Design review of a minibinder against CueR

An exposed phenylalanine, flanked by arginines and lysines, marks this site on the bacterial HTH-type transcriptional regulator CueR. Every structure and effect described here is a computed prediction, with no experiment to confirm it.

Target sequence: MPEQFWTVGELAAELGTTARALRFYEDKGLIAPKRAGQTRIYDHRDRARLLLILRGKRLGFSLREIREWLSLYEGEVDRPSRTRNWLERIDQRIRRLEQQRRDLDRTLAELAELRAQALARLAGCGAEAAAATPPLLPSSPEASASADGR

Starting binder, 91 residues: MKFDFDQEEVRRLVAAATRAALEAGYREGLLPDEEDAEDFAMPFFVAYFPRLLAAGKVTYRDEEELQAVQDFVWAISDKERKAFFREVQGQ

Modelled complex:
């Protein structure tokens, strides 16, 4: 079976990124595409490394941490100390995300209080005889969105 | 390369968006050093570039021009990152 190769444009499109990003990761030494003349060609190993890089960036890891992750697939034997180091990076990231979730929940609760205050003022200023509708409570913490997200 | 869009407008938009993202990352402790700032800027660029295309702020005619446009936009973000990092270091 012939090996499959990609150009920079083909691989960028397949992975949902840009040619500029692929060249950036090459400049950082995380991938090493071959050349056919002056044209970069990427193989399955490059693609696999890029998938890990892009996934690691999506999860919020630094390039230093991603380099540690990629190193687990280098060399001839499994090195438990490298796996323990990577586990520590994962745990640190989990803890930071948990803190961000708590901060978001607090912000949503404060906005719910402000919303209730504004609704009470409108009810007092409305001049309508109808009873004011009670303000809604904030949604569940598990349903959090980014602040007025995109 | 000569592009078929308003380069000055793109420069302003990209610089402003990049700076806003860097400021947010800095407030959250995500930019502890210069390497982390550059590392942060590339994913921002990747997410932001399609929005420039969708809004019609950048255009391209072929794959070669697409790569040149991406390089142009990235250079703006990279310059803004360097300026931001100097400001936070007091240089």

The binder's second and third helices face the site, laying Met42 and Trp74 against that phenylalanine, target Phe24, while acidic side chains meet the surrounding positive charges. All mutations are in the binder, and each mutant is built from and compared with the best design so far.

The first mutant changes leucine 30 to glutamine in a loop and arginine 51 to glutamate in helix 2, neither in steady contact with the target. The predicted outcome for engagement is essentially no change, and the starting design stays. Gln30 only grazes target Arg96, and Glu51 finds no partner.

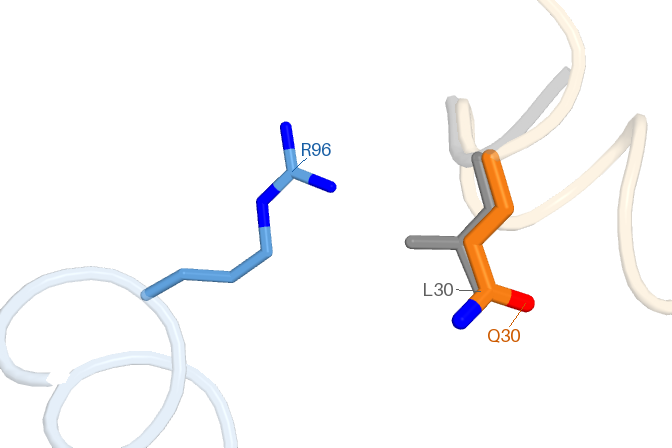
Leucine 30 to glutamine is shown with target Arg96, the old side chain in gray, the new in orange and the target in blue. Each close-up shows one of several predicted models, with close polar atoms joined by dashes; the text counts only contacts that most of the models share.

Glycine 29 to leucine, in a loop off the interface, comes with aspartate 39 to asparagine in helix 2. Asp39 forms a salt bridge with target Lys57 and rests on target Leu63, hydrogen bonding to its backbone. The pair is predicted to be strongly unfavorable for binding and is dropped. Asn39 still hydrogen bonds to Lys57, but the salt bridge and Leu63 contacts vanish, and binder Asp36 and Gln70 lose contacts too. The missing charge is a likely cause, though it is not tested alone.

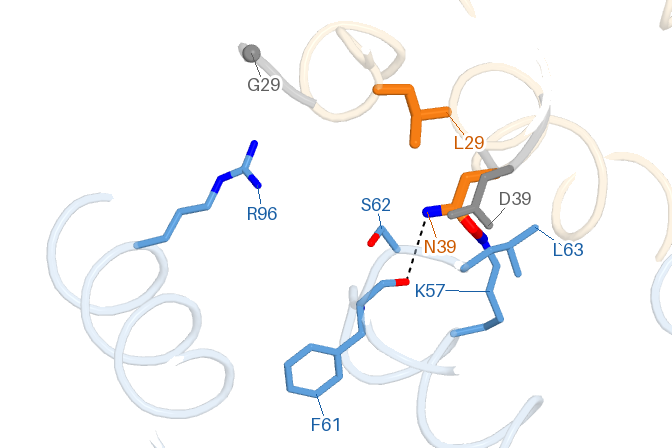
Aspartate 39 to asparagine and glycine 29 to leucine appear with target Lys57, Ser62, Leu63 and Arg96.

Aspartate 39 to asparagine returns with glutamate 35 to aspartate and aspartate 71 to glutamate. Glu35 in helix 2 pairs with target Arg64, and Asp71 in helix 3 with target Arg20 and Arg23. Once these mutations are introduced, the modelled interaction weakens sharply, and none is kept. The binder cannot be placed reliably. Position 39 is again suspect, although altered reach in either of the other acids could contribute.

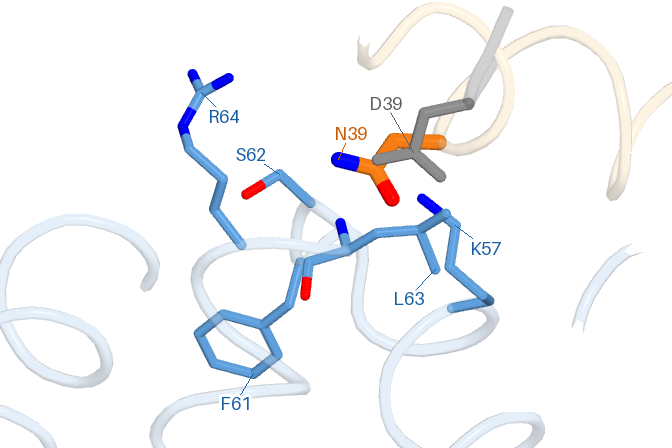
Aspartate 39 to asparagine is overlaid on the earlier pose, with target Lys57, Leu63 and Arg64.

Methionine 42 to asparagine and valine 46 to glutamate both fall in helix 2, where Met42 lies against target Ala21 and Phe24, and Val46 against target Thr17. This combination greatly weakens predicted affinity and is set aside. No dependable arrangement emerges; losing nonpolar cover at the center of the site is a plausible reason.

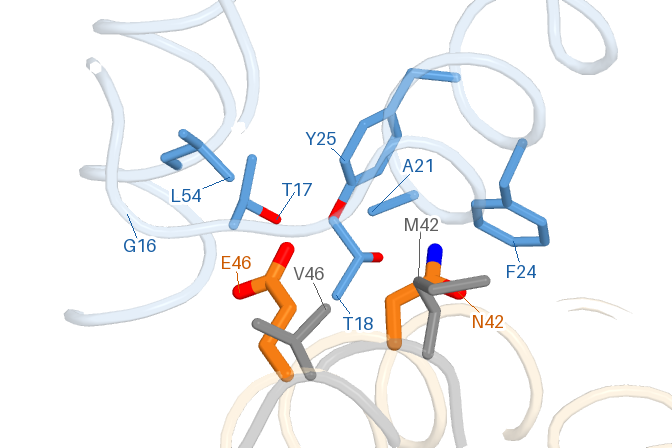
Methionine 42 to asparagine and valine 46 to glutamate are overlaid on the earlier pose, with target Thr17, Ala21 and Phe24.

Glutamate 35 to tryptophan replaces a partner of target Arg64, while glutamine 70 to aspartate replaces a helix 3 residue that touches target Thr18 and hydrogen bonds to the backbone of target Ala19. Predicted affinity decreases steeply, so neither is retained. The complex is too uncertain to tell whether the lost acid, the added bulk or the shorter side chain at 70 is responsible.

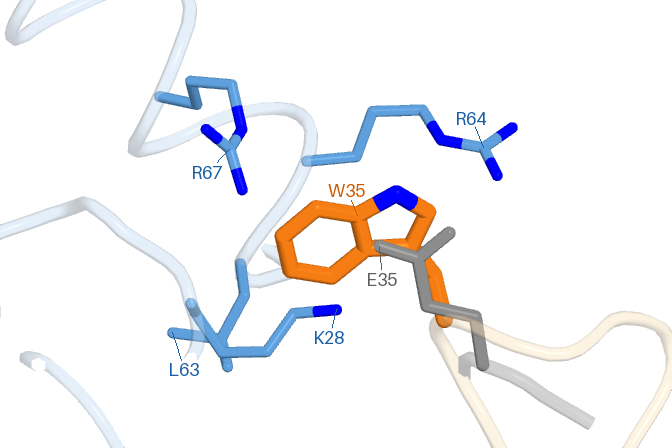
Glutamate 35 to tryptophan is shown with target Lys28, Leu63, Arg64 and Arg67.

The next mutant combines glutamate 28 to lysine, off the interface in helix 1, with glutamate 38 to alanine and glutamine 70 to glutamate. Glu38 in helix 2 leans on target Phe24 and pairs with target Lys28. The computed outcome is about the same engagement, and the starting design remains. Ala38 still touches Phe24, while Glu70 keeps the glutamine's contacts and adds a hydrogen bond to the backbone of target Arg20. The salt bridge from position 38 seems dispensable, unless that new bond compensates.

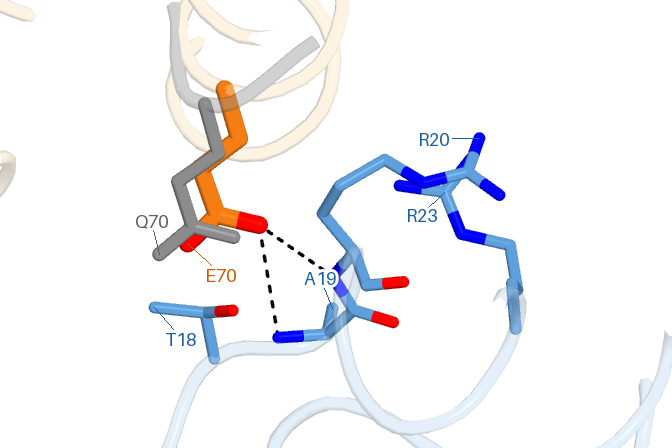
Glutamine 70 to glutamate is shown with target Thr18, Ala19, Arg20 and Arg23.

Leucine 30 to phenylalanine accompanies phenylalanine 45 to tyrosine and glutamate 63 to proline. Phe45 in helix 2 sits against target Thr18 and Arg20, and Glu63 in helix 3 just brushes target Gly9. The set is predicted to be very unfavorable for binding and is discarded. Tyr45 keeps the same neighbors, but binder Asp71 loses its salt bridge to Arg20. The new hydroxyl may disturb that arginine, or proline may distort helix 3.

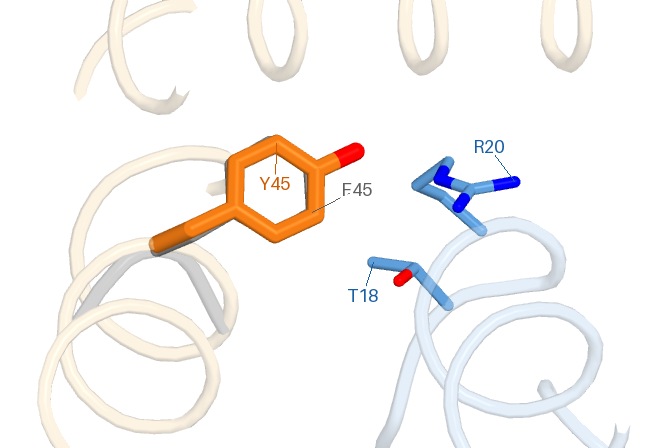
Phenylalanine 45 to tyrosine is shown with target Thr18 and Arg20.

Glutamate 28 to lysine now joins glutamate 38 to serine and, in helix 3, glutamate 65 to aspartate. Only Glu38 touches the target, at Phe24 and Lys28. With these in place, the modelled interaction weakens greatly, and the mutant is dropped. There is no trustworthy structure, so contacts cannot explain the loss.

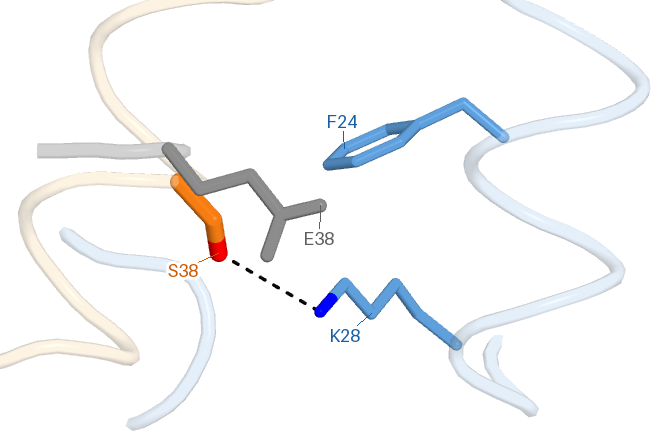
Glutamate 38 to serine is shown with target Phe24 and Lys28.

Leucine 30 to tryptophan is combined with aspartate 39 to threonine, opposite target Lys57, and tryptophan 74 to tyrosine. Trp74 in helix 3 covers target Arg20 and Phe24. Together they severely weaken expected affinity and are not kept. The binder's placement is unresolved, but both the missing charge and the smaller ring are reasonable suspects.

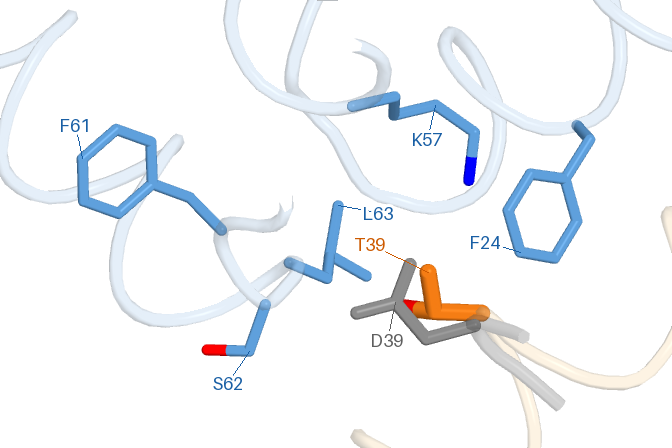
Aspartate 39 to threonine is shown with target Phe24, Lys57 and Leu63.

Methionine 42 to leucine and tryptophan 74 to glutamine each alter a neighbor of target Phe24. Against the best design so far, computed affinity decreases by a wide margin, and the pair is left behind. No reliable complex is predicted. Glutamine lacks tryptophan's broad face, and branched leucine may fit less well than flexible methionine, but their effects cannot be separated.

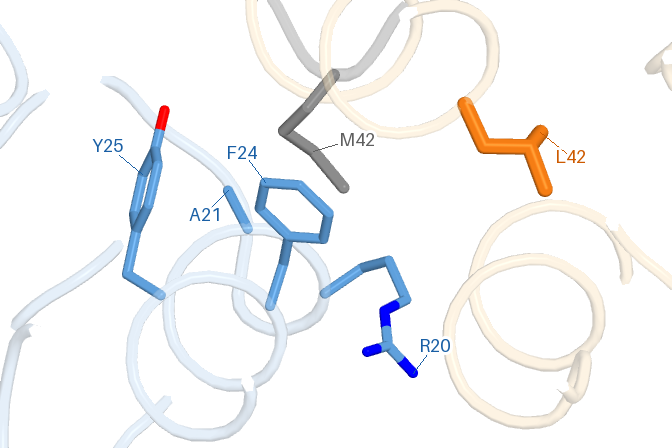
Methionine 42 to leucine is overlaid on the earlier pose, with target Arg20, Ala21, Phe24 and Tyr25.

Valine 46 to glutamine changes the residue resting on target Thr17. With it come lysine 57 to arginine in a binder loop and serine 77 to valine in helix 3, both off the interface. The predicted outcome for engagement is an improvement, and all three are carried forward. Gln46 hydrogen bonds to target Thr17 and Thr18 and nestles against Thr18 and Ala21. A long, neutral amide plausibly suits these threonines, though the other mutations may help indirectly.

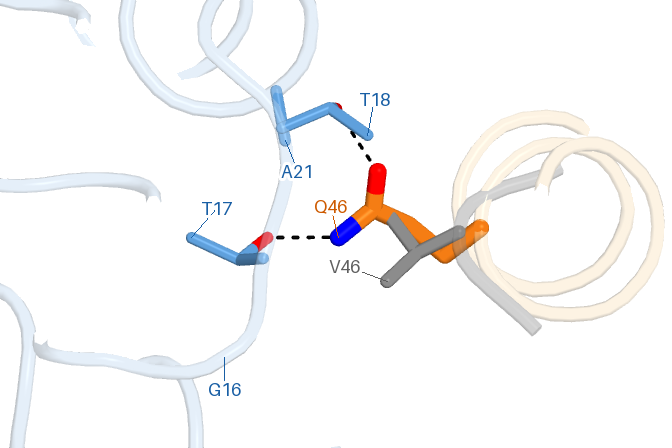
Valine 46 to glutamine is shown with target Gly16, Thr17, Thr18 and Ala21.

On this new background, glutamate 38 to serine again replaces the partner of target Phe24 and Lys28. Alanine 24 to glutamate in helix 1 and valine 58 to isoleucine in a loop accompany it, at positions without steady contacts. The combination is computed to be highly unfavorable for binding and is dropped. Ser38 touches target Phe24 and Tyr25 and hydrogen bonds to target Lys57, while binder Gln46 loses target Ala21 and Gln70 its bond to target Ala19. This suggests that the binder has shifted.

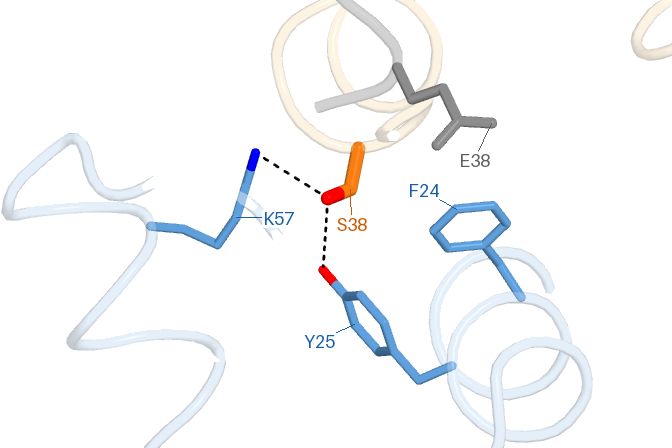
Glutamate 38 to serine appears with target Phe24, Tyr25 and Lys57, the old binder overlaid on the new pose.

Glutamate 38 to serine is next paired with alanine 55 to glutamate, a helix 2 position clear of the target. Once they are introduced, the predicted interaction persists largely unaltered, and neither is adopted. Ser38 hydrogen bonds to target Lys28 and leaves Phe24. Serine can thus be tolerated here, so the earlier losses with it probably involve its companion mutations.

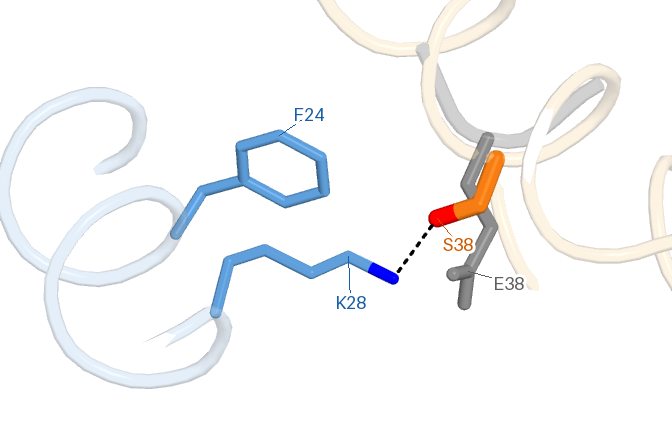
Glutamate 38 to serine is drawn with target Phe24 and Lys28.

Glutamate 38 to lysine, facing target Lys28, comes with glutamine 70 to asparagine and aspartate 71 to serine. Gln70 at this stage hydrogen bonds to the backbone of target Ala19 and Arg20, and Asp71 pairs with target Arg20 and Arg23. These mutations weaken predicted affinity drastically and are discarded. The binding geometry is uncertain, but removing acids and adding a lysine probably suits this basic surface poorly, and asparagine may fall short of the backbone.

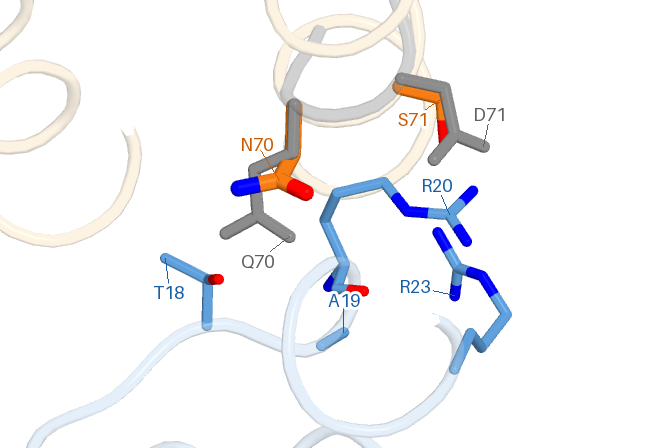
Glutamine 70 to asparagine and aspartate 71 to serine are overlaid on the earlier pose, with target Thr18, Ala19, Arg20 and Arg23.

Proline 43 to aspartate changes a helix 2 residue that only skims target Lys57, and valine 58 to isoleucine returns alongside it. Relative to the best design so far, predicted affinity increases, and both are kept. Asp43 lies against target Lys57 and forms a salt bridge with it, while binder Asp39 gives up a contact with target Ser62. Ile58 has no steady target contact, so the new charge pair is the likelier cause, perhaps aided by removing a proline from the helix.

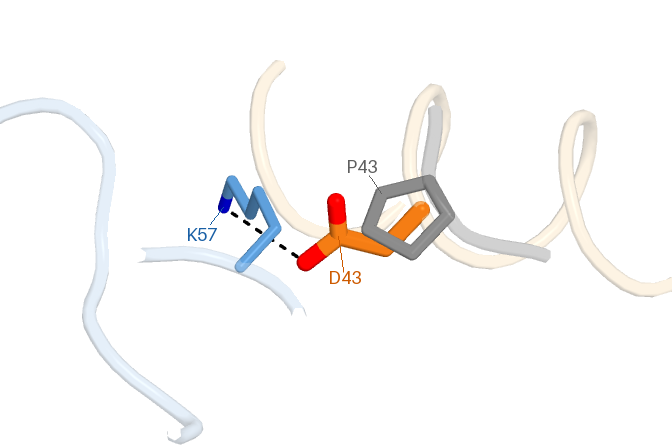
Proline 43 to aspartate is shown with target Lys57.

The best design overall carries valine 46 to glutamine, lysine 57 to arginine, serine 77 to valine, proline 43 to aspartate and valine 58 to isoleucine. It is predicted to bind far better than the start, with a confidently modelled interface.

Final sequence: MKFDFDQEEVRRLVAAATRAALEAGYREGLLPDEEDAEDFAMDFFQAYFPRLLAAGRITYRDEEELQAVQDFVWAIVDKERKAFFREVQGQ

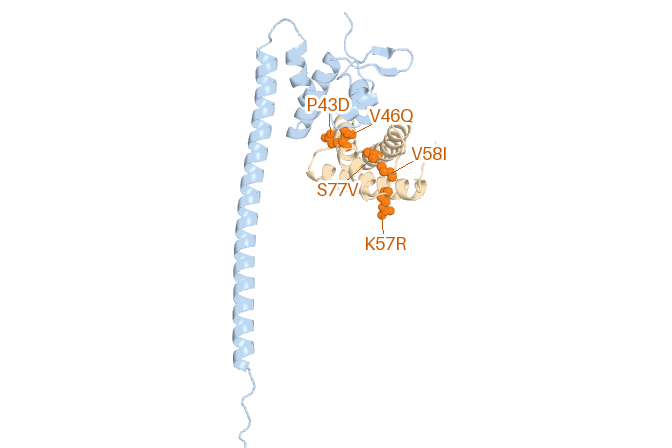
The final complex shows the target in pale blue and the binder in pale orange, with side chains that differ from the start as orange spheres.

The predictions favor a nonpolar center ringed by acids. Binder Met42 and Trp74 cover target Phe24, and Phe45 lies against target Thr18 and Arg20. Around them, binder Asp33, Glu35 and Asp36 meet target Arg64, with Glu35 also reaching target Arg67; Asp39 and Asp43 share target Lys57; and Asp71 holds target Arg20 and Arg23. The target stretch from Thr17 to Ala21 favors long hydrogen-bonding side chains: glutamine at binder position 46, and glutamine or glutamate at 70. Position 38 can accept alanine or serine in some combinations.

The predictions argue against neutralizing Asp39 or Asp71, replacing Met42, shrinking Trp74, shortening the side chain at 70 or putting proline into helix 3. Each warning rests on mutants with several changes, and the acid at position 39 is among the most consistently supported features to keep.